Interviewer: The target is H/ACA ribonucleoprotein complex subunit 2 from rosids, possibly just one domain of it: MTGEPVNPKAYPLADAQLTTTILDLVQQAANYKQLKRELMKTLNRGISEFVVMAADTEPLEILLHLPLLAEDKNVPYVFVPSKQALGACGVTRPVIACSVTTNEGSQLKSQIQQLKDAIEKLLI

The starting binder is a nanobody: QVQLVESGGGLVQAGGSLRLSCAASGRTFDLFAIGWFRQAQGKEREFVATIFLALGLTYYTNSVKGRFTISRDDATNTVYLQMNSLKPEDTAIYYCAAGEDYYDGGYYSESEYDYWGQGTQVTVSS

In silico complex, binder last:
């Protein structure tokens, strides 16, 4: 673990503090039924607020079309270091990527916007 | 809302070849992967091969590596399984499957695939 670098293609990678914030919000989004695992569907249909992916996915290449699609749809995206932490936020099964979705009446709206802004700063 | 239709099965002598086809129709833009599973009589269905559609990455179960090749024709939205050096133990019903979810269950698990074809029989005689 300690000698093994994160795959540089997992860009941008959230630092420890941002990772904690992301995973907390992902858990809350799951509770409000605003977390989806169907990434192609949510991005193609324009209901994704942002996308979170696991940087230690093996092979990582199965995720690498998602940054390109998210950029095309103007949707922020970010990697977190551990699929185990992200998978724990899955409802019925662990996931290696998920999308927080739009809900205009959601209690999470301001938290989602704050996190989107933070992720967008990483993509400068 | 995706339909999968397999074809190309049949009877073949050991050492021979067959090419299976899986034609996908419907909302195929949402698909992440298309793969092949097989079920021999009296056994559980097992993973054979899969292709991830966006980048064309392919993966195989160990017993078919070097003998089977999965590929896609983007123009016809069809996935192929070229099966060479066939053995009697390859005898099974072969199913095409397609998925759109990003589970950490692995591409080799049936539960990763949402849509399934009807199956096509492959019989390899000694």
């Amino acid at each position: 673990m300690t000698g093994e670098p994160v795959n540089p293609k997992a860009y941008p990678l959230a630092d420890a503090q941002l990772t904690t914030t992301i995973l907390d919000l992902v858990q809350q989004a799951a509770n409000y039924k605003q977390l989806k695992r169907e990434l192609m569907k949510t991005l193609n249909r324009g209901i994704s607020e942002f996308v979170v992916m696991a940087a230690d996915t093996e092979p990582l290449e199965i995720l690498l079309h998602l940054p390109l699609l998210a950029e095309d749809k103007n949707v922020p995206y970010v990697f977190v270091p551990s699929k185990q932490a992200l998978g724990a936020c899955g409802v019925t099964r662990p996931v290696i990527a998920c999308s927080v979705t739009t809900n205009e009446g959601s209690q999470l709206k301001s938290q989602i916007q704050q996190l989107k802004d933070a992720i967008e700063k990483l993509l400068i | 809302q995706v339909q999968l239709v397999e074809s190309g099965g049949g009877l073949v002598q050991a050492g021979g070849s067959l090419r299976l086809s899986c034609a996908a129709s419907g909302r195929t833009f949402d698909l992440f992967a298309i793969g092949w599973f097989r079920q021999a009589q009296g056994k559980e269905r097992e993973f054979v091969a899969t292709i991830f559609l966006a980048l064309g990455l392919t993966y195989y179960t160990n017993s078919v590596k070097g003998r089977f090749t999965i590929s896609r024709d983007d123009a016809t939205n069809t996935v192929y399984l070229q099966m060479n050096s066939l053995k009697p133990e390859d005898t099974a019903i072969y199913y095409c499957a397609a998925g759109e979810d990003y589970y950490d269950g692995g591409y080799y698990s049936e539960s990763e695939y949402d849509y399934w074809g009807q199956g096509t029989q492959v019989t390899v005689s000694s």

Where do they meet?

Designer: The target offers a largely hydrophobic patch of Leu39, Met40, Ile62, Leu63, His65, Leu66, Ile96 and Ala97, bordered by positive Arg37, Lys41, Arg45, Lys83 and Arg93. All three binder CDR loops take part. Numbering is sequential along each chain, not by an antibody scheme. The structures and binding effects are computed, so they are plausible guesses rather than measurements. Each step is compared with the template, the best design so far.

Interviewer: The first step changes the binder's aspartate 30 to threonine. In CDR1, Asp30 lies against target Lys41 and forms a salt bridge with Arg45. Is predicted binding increased, decreased or unchanged?

Designer: Decreased, and the model finds no reliable pose. Threonine is uncharged, so losing the attraction to those positive residues is a likely cause. The template stays.

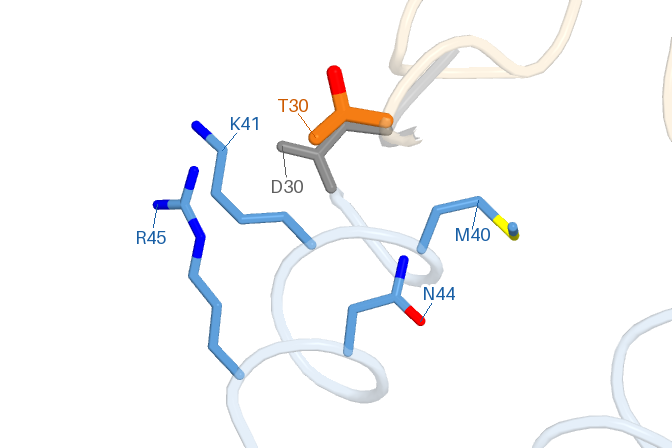
Aspartate 30 to threonine, overlaid on the template's pose near target Lys41 and Arg45, with the old side chain gray, the new orange and the target's residues blue. Each close-up shows one of several predicted models, with close polar atoms joined by dashes; the text goes by what most predictions agree on, which may be fewer bonds.

Interviewer: Next is glycine 106 to arginine, at a CDR3 position with no steady target contact. Could it tighten the modelled hold?

Designer: Yes, greatly, and this becomes the template. Arg106 has no steady contact either, but its neighbours shift. Binder Glu100 reaches target Glu38, and binder Tyr102 and Tyr103 make backbone hydrogen bonds with target Arg37 and Ile96, respectively. Tyr102 gives up its own bond to Ile96, and binder Asp104 loses its salt bridge to target Lys83. Replacing flexible glycine may favor a better-fitting loop shape.

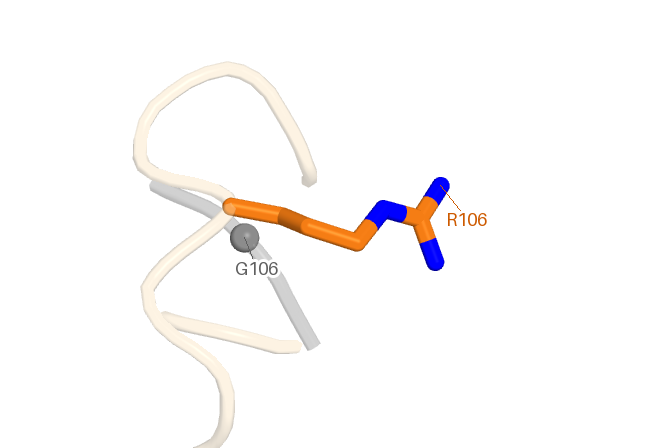
Glycine 106 to arginine, with no target residue close enough to draw.

Interviewer: Now aspartate 30 to glutamate, aspartate 101 to asparagine, tyrosine 103 to glutamate and glycine 105 to histidine. On the target, Asp30 pairs with Arg45, Asp101 with Arg37, Tyr103 meets Arg37, Arg93 and Ile96, and Gly105 grazes Ile62 and Ile96. Is this predicted to bind more strongly?

Designer: No, far more weakly, so the template stands. Glu30 keeps its salt bridge, and Glu103 takes over the one Asn101 cannot make, but loses Arg93 and Ile96. His105 has no lasting contact. Disturbing CDR3 may be the cost, though no single mutation can be blamed.

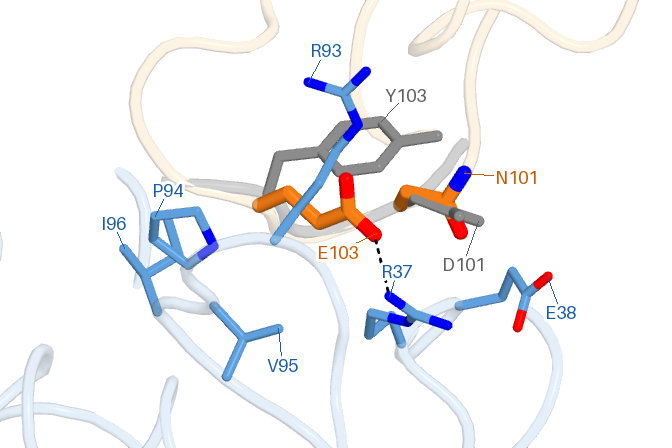
Tyrosine 103 to glutamate and aspartate 101 to asparagine, near target Arg37, Glu38 and Arg93.

Interviewer: Take phenylalanine 29 to asparagine, phenylalanine 52 to aspartate, leucine 57 to tyrosine and serine 111 to glycine. In order, the old residues bond through the backbone to target Asn44, touch Ile62, touch Glu61 and brush Arg93. Is predicted binding worse?

Designer: Yes, and the mutations are dropped. Asn29 loses the hydrogen bond, Tyr57 moves to target Pro59, and Gly111 has no steady partner. Asp52 puts a charge against hydrophobic Ile62, which may contribute.

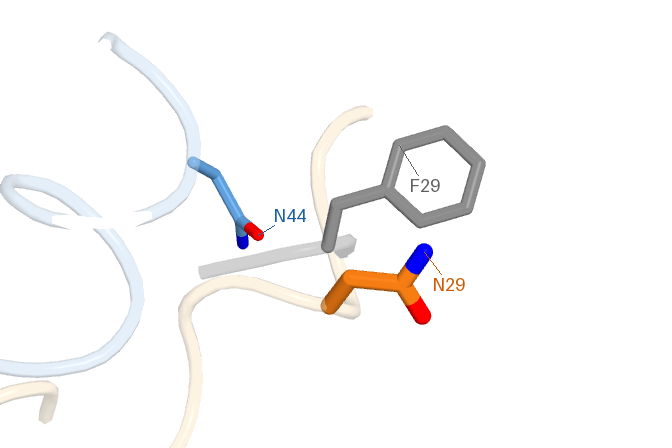
Phenylalanine 29 to asparagine, beside target Asn44.

Interviewer: What about aspartate 30 to serine with aspartate 104 to leucine? Asp30 pairs with target Arg45, while Asp104 pairs with Arg93 and contacts Lys83 and Pro94. Which way does predicted binding go?

Designer: Sharply down, with no dependable pose, so neither is kept. Two negative charges facing a positive rim vanish together, which plausibly explains it, though their shares are unknown.

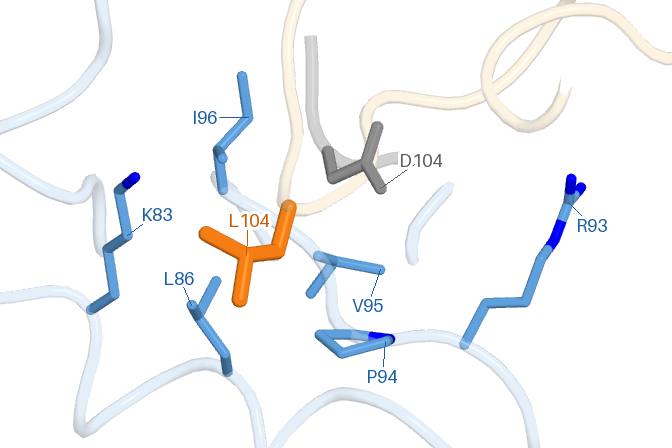
Aspartate 104 to leucine, near target Lys83, Arg93 and Pro94.

Interviewer: Then phenylalanine 32 to tyrosine and alanine 54 to proline. Phe32 skims target Ile62 and His65, and Ala54, in CDR2, rests against His65. Could the modelled hold tighten?

Designer: Yes, and both join the template. Tyr32 lightly touches Met40 and His65, Pro54 stays against His65, and binder Tyr107 gains target Pro59. Proline might stiffen CDR2, but these modest contact changes don't settle the cause.

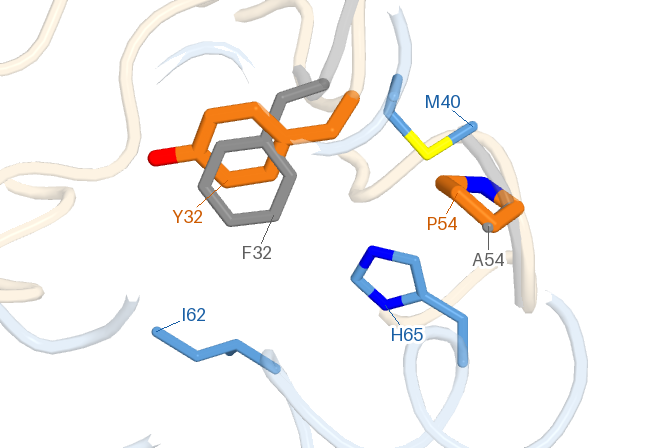
Alanine 54 to proline and phenylalanine 32 to tyrosine, near target Met40, Ile62 and His65.

Interviewer: Consider arginine 27 to glutamate, aspartate 104 to glutamine, serine 111 to threonine and glutamate 112 to glutamine. Arg27 sits near the target's like-charged Arg45, and Asp104 contacts Lys83 and Pro94. Ser111 brushes target Arg93, and Glu112 salt-bridges it. A stronger predicted binder?

Designer: No, a much weaker one, and it is set aside. Glu27 does pair with Arg45, Gln104 keeps Pro94, and Thr111 still brushes Arg93. But Gln112 loses its salt bridge, and binder Tyr103 its bond to Ile96. Removing two CDR3 acids may outweigh the new pairing.

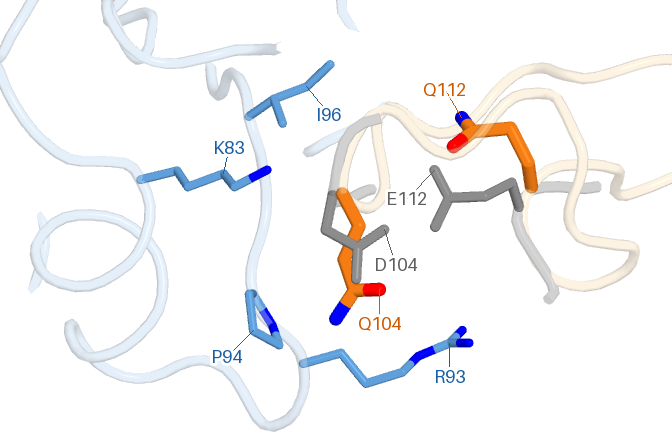
Aspartate 104 to glutamine and glutamate 112 to glutamine, near target Lys83, Arg93 and Pro94.

Interviewer: Now tyrosine 102 to valine alone. Tyr102 touches target Leu39, Met40, Leu63, His65, Leu66, Ile96 and Ala97, with hydrogen bonds to His65 and the Arg37 backbone. Is the prediction worse?

Designer: Yes, far worse, so tyrosine stays. Val102 reaches only Ile96, and binder Asp101 loses its salt bridge to Arg37. Valine is hydrophobic but presumably too short to fill this pocket, and it has no hydroxyl to offer His65.

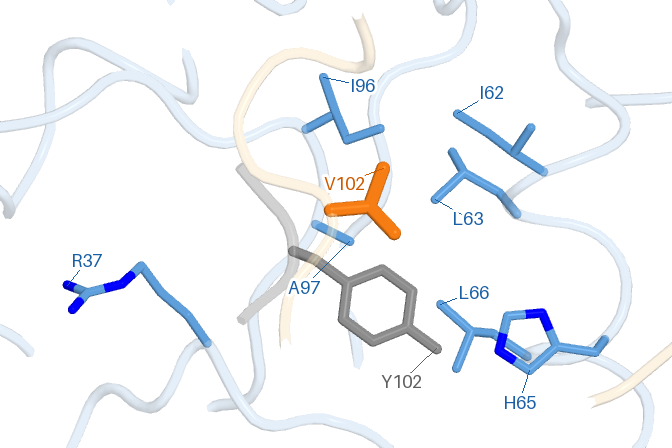
Tyrosine 102 to valine, among target Leu63, His65, Leu66 and Ile96.

Interviewer: How would you classify phenylalanine 52 to tyrosine, where the ring leans on target Ile62?

Designer: Predicted binding is about unchanged, and the template remains. Tyr52 keeps that contact, suggesting either ring serves. Elsewhere, binder Glu100 gains a salt bridge to target Lys41, while binder Glu112 loses its bridge to Arg93.

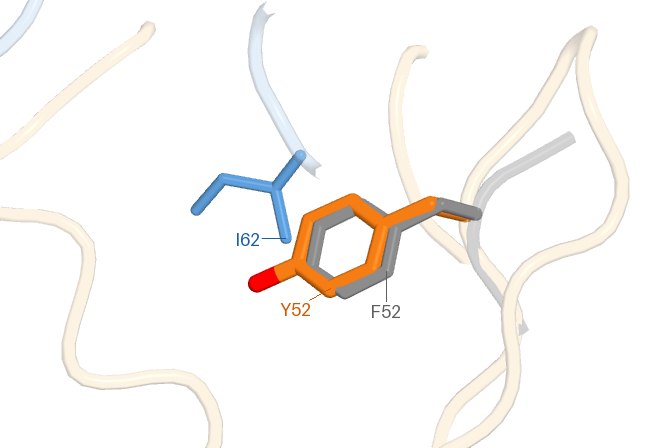
Phenylalanine 52 to tyrosine, beside target Ile62.

Interviewer: And aspartate 104 to serine? Asp104 touches target Pro94 and has a backbone hydrogen bond to Lys83. Could the modelled hold be tighter?

Designer: No, it stays similar, so Asp104 is retained. Ser104 keeps the backbone bond, though the Pro94 contact and binder Glu112's salt bridge go. The charge at 104 seems dispensable here, which cautions against blaming it alone for earlier losses.

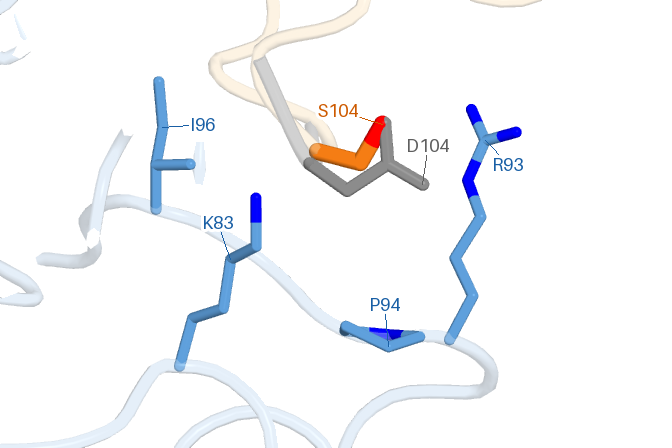
Aspartate 104 to serine, near target Lys83 and Pro94.

Interviewer: Next come phenylalanine 29 to leucine, tyrosine 32 to phenylalanine, tyrosine 103 to phenylalanine and aspartate 104 to threonine. On the target, Phe29 bonds to Asn44, Tyr32 grazes Met40 and His65, Tyr103 meets Arg37, Arg93 and Ile96, and Asp104 meets Lys83 and Pro94. Is predicted binding stronger?

Designer: No, far weaker, and none is adopted. Leu29 and Phe32 lose contact, and Thr104 shifts to Arg93. Phe103 moves against Leu39, Leu63, Leu66 and Ala97, the pocket used by binder Tyr102, which loses its backbone bond to Arg37. CDR3 appears to be seated differently, perhaps less favorably.

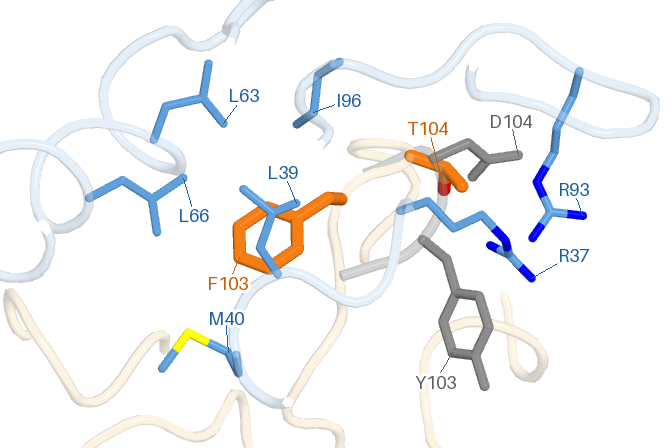
Tyrosine 103 to phenylalanine and aspartate 104 to threonine, with the old binder overlaid on the new pose near target Leu39, Leu63, Leu66 and Arg93.

Interviewer: Then phenylalanine 29 to serine, tyrosine 108 to arginine, serine 111 to aspartate and glutamate 112 to aspartate. Phe29's backbone bonds to target Asn44, Tyr108 has no steady contact, Ser111 brushes Arg93 and Glu112 pairs with it. Is predicted binding worse?

Designer: No, it is better, and all four enter the template. Ser29 keeps the Asn44 bond, and Arg108 stays clear of the target. Asp111 adds a backbone hydrogen bond to Arg93, while Asp112 preserves the salt bridge. Binder Tyr32 also bonds to target Ile62's backbone, although binder Tyr103's bond to Ile96 goes. Adjacent acids may suit Arg93, but no mutation is isolated.

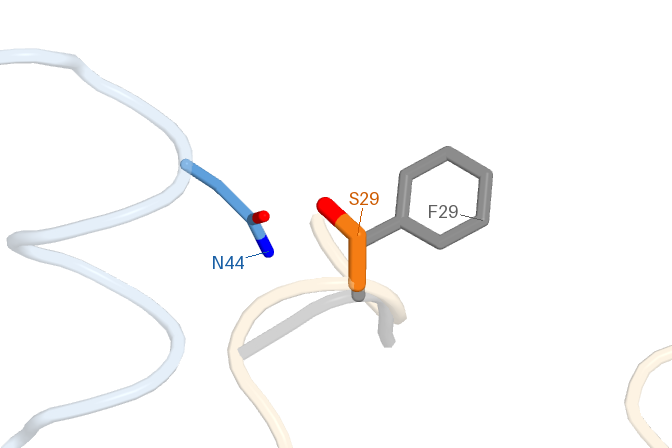
Phenylalanine 29 to serine, beside target Asn44.

Interviewer: Tyrosine 107 to glycine comes with serine 109 to glutamate. Neither old residue now has a steady target contact. Is predicted binding increased, decreased or unchanged?

Designer: About unchanged, so the template holds. Gly107 stays out of contact and Glu109 pairs with target Arg93, while small losses occur at target Pro59, Ile96 and Lys83. Arg93 already has an acidic partner, so another may add little.

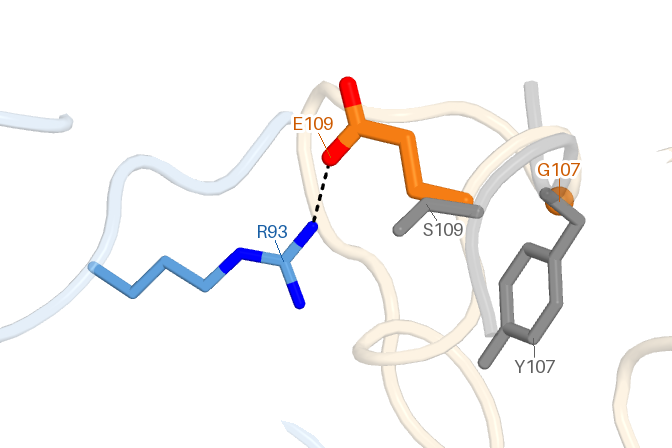
Serine 109 to glutamate and tyrosine 107 to glycine, near target Arg93.

Interviewer: Take arginine 27 to leucine, aspartate 30 to arginine, phenylalanine 52 to tryptophan and aspartate 104 to serine. Arg27 is near target Arg45, Asp30 pairs with it, Phe52 touches Ile62, and Asp104 again salt-bridges Lys83. Could the modelled hold tighten?

Designer: No, it is far looser, with no trustworthy pose, and the set is discarded. Arg30 would face the target's positive Lys41 and Arg45, making repulsion one likely contributor.

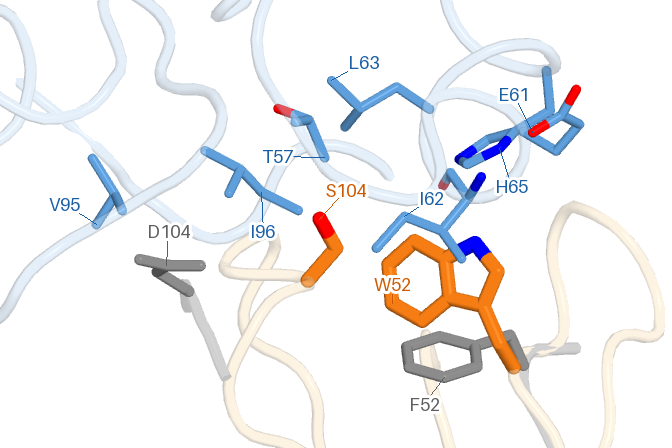
Aspartate 104 to serine and phenylalanine 52 to tryptophan, overlaid on the template's pose near target Ile62, Val95 and Ile96.

Interviewer: Now tyrosine 32 to phenylalanine, glutamate 100 to arginine, tyrosine 103 to arginine and aspartate 104 to glycine. On the target, Tyr32 bonds to Ile62, Glu100 pairs with Lys41, Tyr103 lies against Arg37 and Arg93, and Asp104 pairs with Lys83. Is this expected to bind more strongly?

Designer: No, much more weakly, so the template stays. The model cannot place it reliably. Losing two acids and a hydroxyl while bringing two arginines to a positive rim probably works against it.

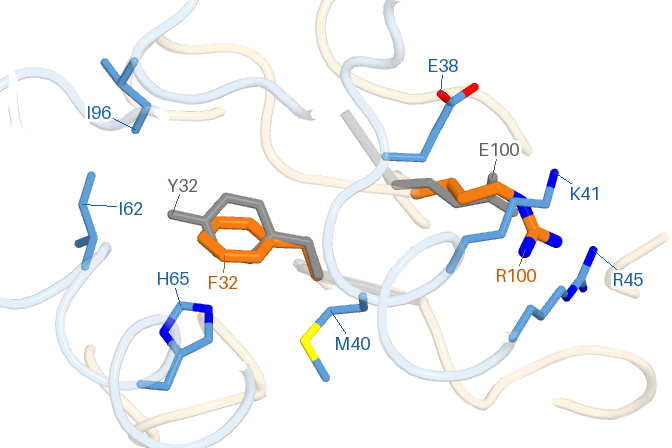
Tyrosine 32 to phenylalanine and glutamate 100 to arginine, overlaid on the template's pose near target Glu38, Lys41 and Ile62.

Interviewer: Leucine 55 to glycine removes a CDR2 side chain lying against target Leu64 and His65. Is predicted binding worse?

Designer: No, roughly equivalent, and Leu55 is retained. Gly55 loses both contacts, so they seem to contribute little.

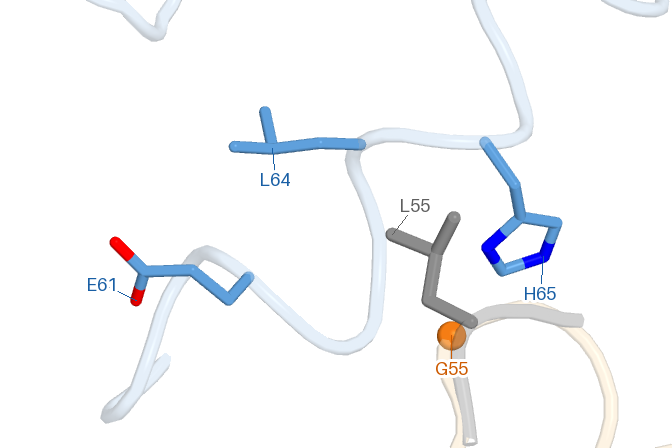
Leucine 55 to glycine, near target Glu61, Leu64 and His65.

Interviewer: How would you classify isoleucine 34 to methionine, at a CDR1 position with no steady target contact?

Designer: Essentially unchanged in the prediction, as is the template. Met34 also stays off the target, so this hydrophobic swap probably leaves the interface alone.

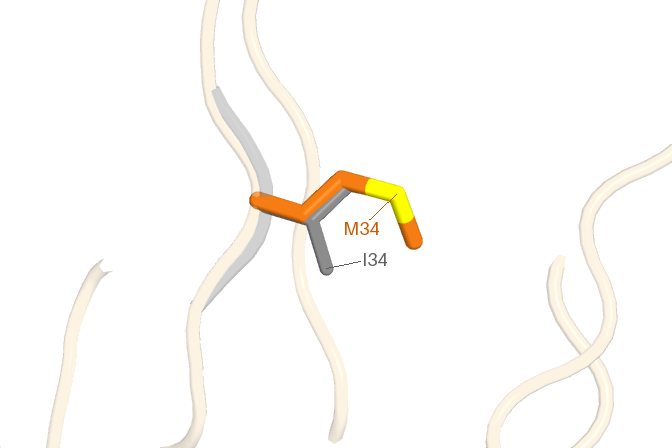
Isoleucine 34 to methionine, with no target residue near enough to show.

Interviewer: Consider aspartate 30 to glutamate, leucine 57 to aspartate, glutamate 100 to glycine and tyrosine 102 to glutamine. Asp30 and Glu100 pair with target Arg45 and Lys41, Leu57 touches Glu61 and Ile62, and Tyr102 fills the pocket. Could the modelled hold be tighter?

Designer: No, far looser, without a credible pose, and none is kept. Losing the Tyr102 ring is a natural suspect given the valine result, but Asp57 would also approach the target's negative Glu61, and Gly100 cannot make a salt bridge.

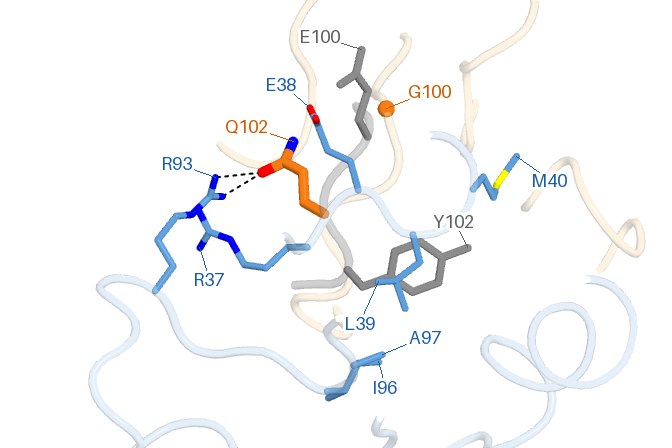
Tyrosine 102 to glutamine and glutamate 100 to glycine, near target Arg37, Glu38, Leu39 and Ile96.

Interviewer: Which design is best overall?

Designer: The one carrying Ser29, Tyr32, Pro54, Arg106, Arg108, Asp111 and Asp112. It is predicted to bind far better than the start, with a confidently modelled interface.

Its sequence is: QVQLVESGGGLVQAGGSLRLSCAASGRTSDLYAIGWFRQAQGKEREFVATIFLPLGLTYYTNSVKGRFTISRDDATNTVYLQMNSLKPEDTAIYYCAAGEDYYDGRYRSEDDYDYWGQGTQVTVSS

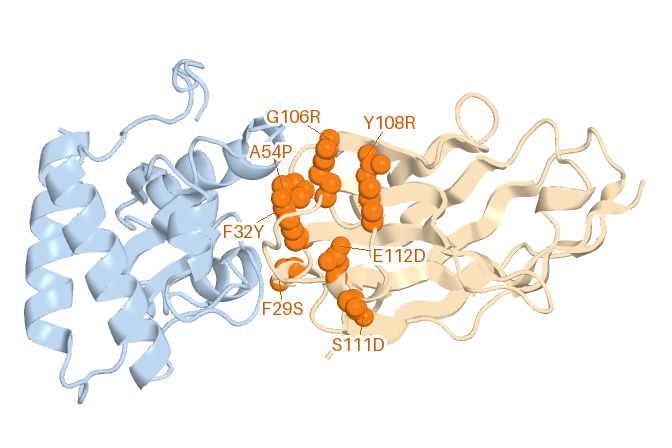
The final complex, with the target pale blue, the binder pale orange and side chains that differ from the start as orange spheres.

Interviewer: What does this target want from a binder?

Designer: The predictions favor tyrosine at binder position 102, filling the hydrophobic pocket and bonding to target His65. Around it, they favor acids facing the positive rim: Asp30 for Arg45, Glu100 for Lys41, Asp101 for Arg37 and Asp112 for Arg93. Of these, only Asp30 is tested alone. Position 104 accepts aspartate or, in one template, serine.

They also favor arginine over glycine at binder position 106, probably for loop shape; it touches target Pro59 in the final model. Either phenylalanine or tyrosine at 52 suits target Ile62. Binder Tyr32, Pro54 and Tyr103 are worth keeping, though the evidence comes from combined mutations, while positions 34 and 55 tolerate the swaps tried.

The predictions argue against shrinking residue 102, removing the charge at 30, or pointing positive side chains at the rim. An extra salt bridge does not by itself ensure better predicted binding.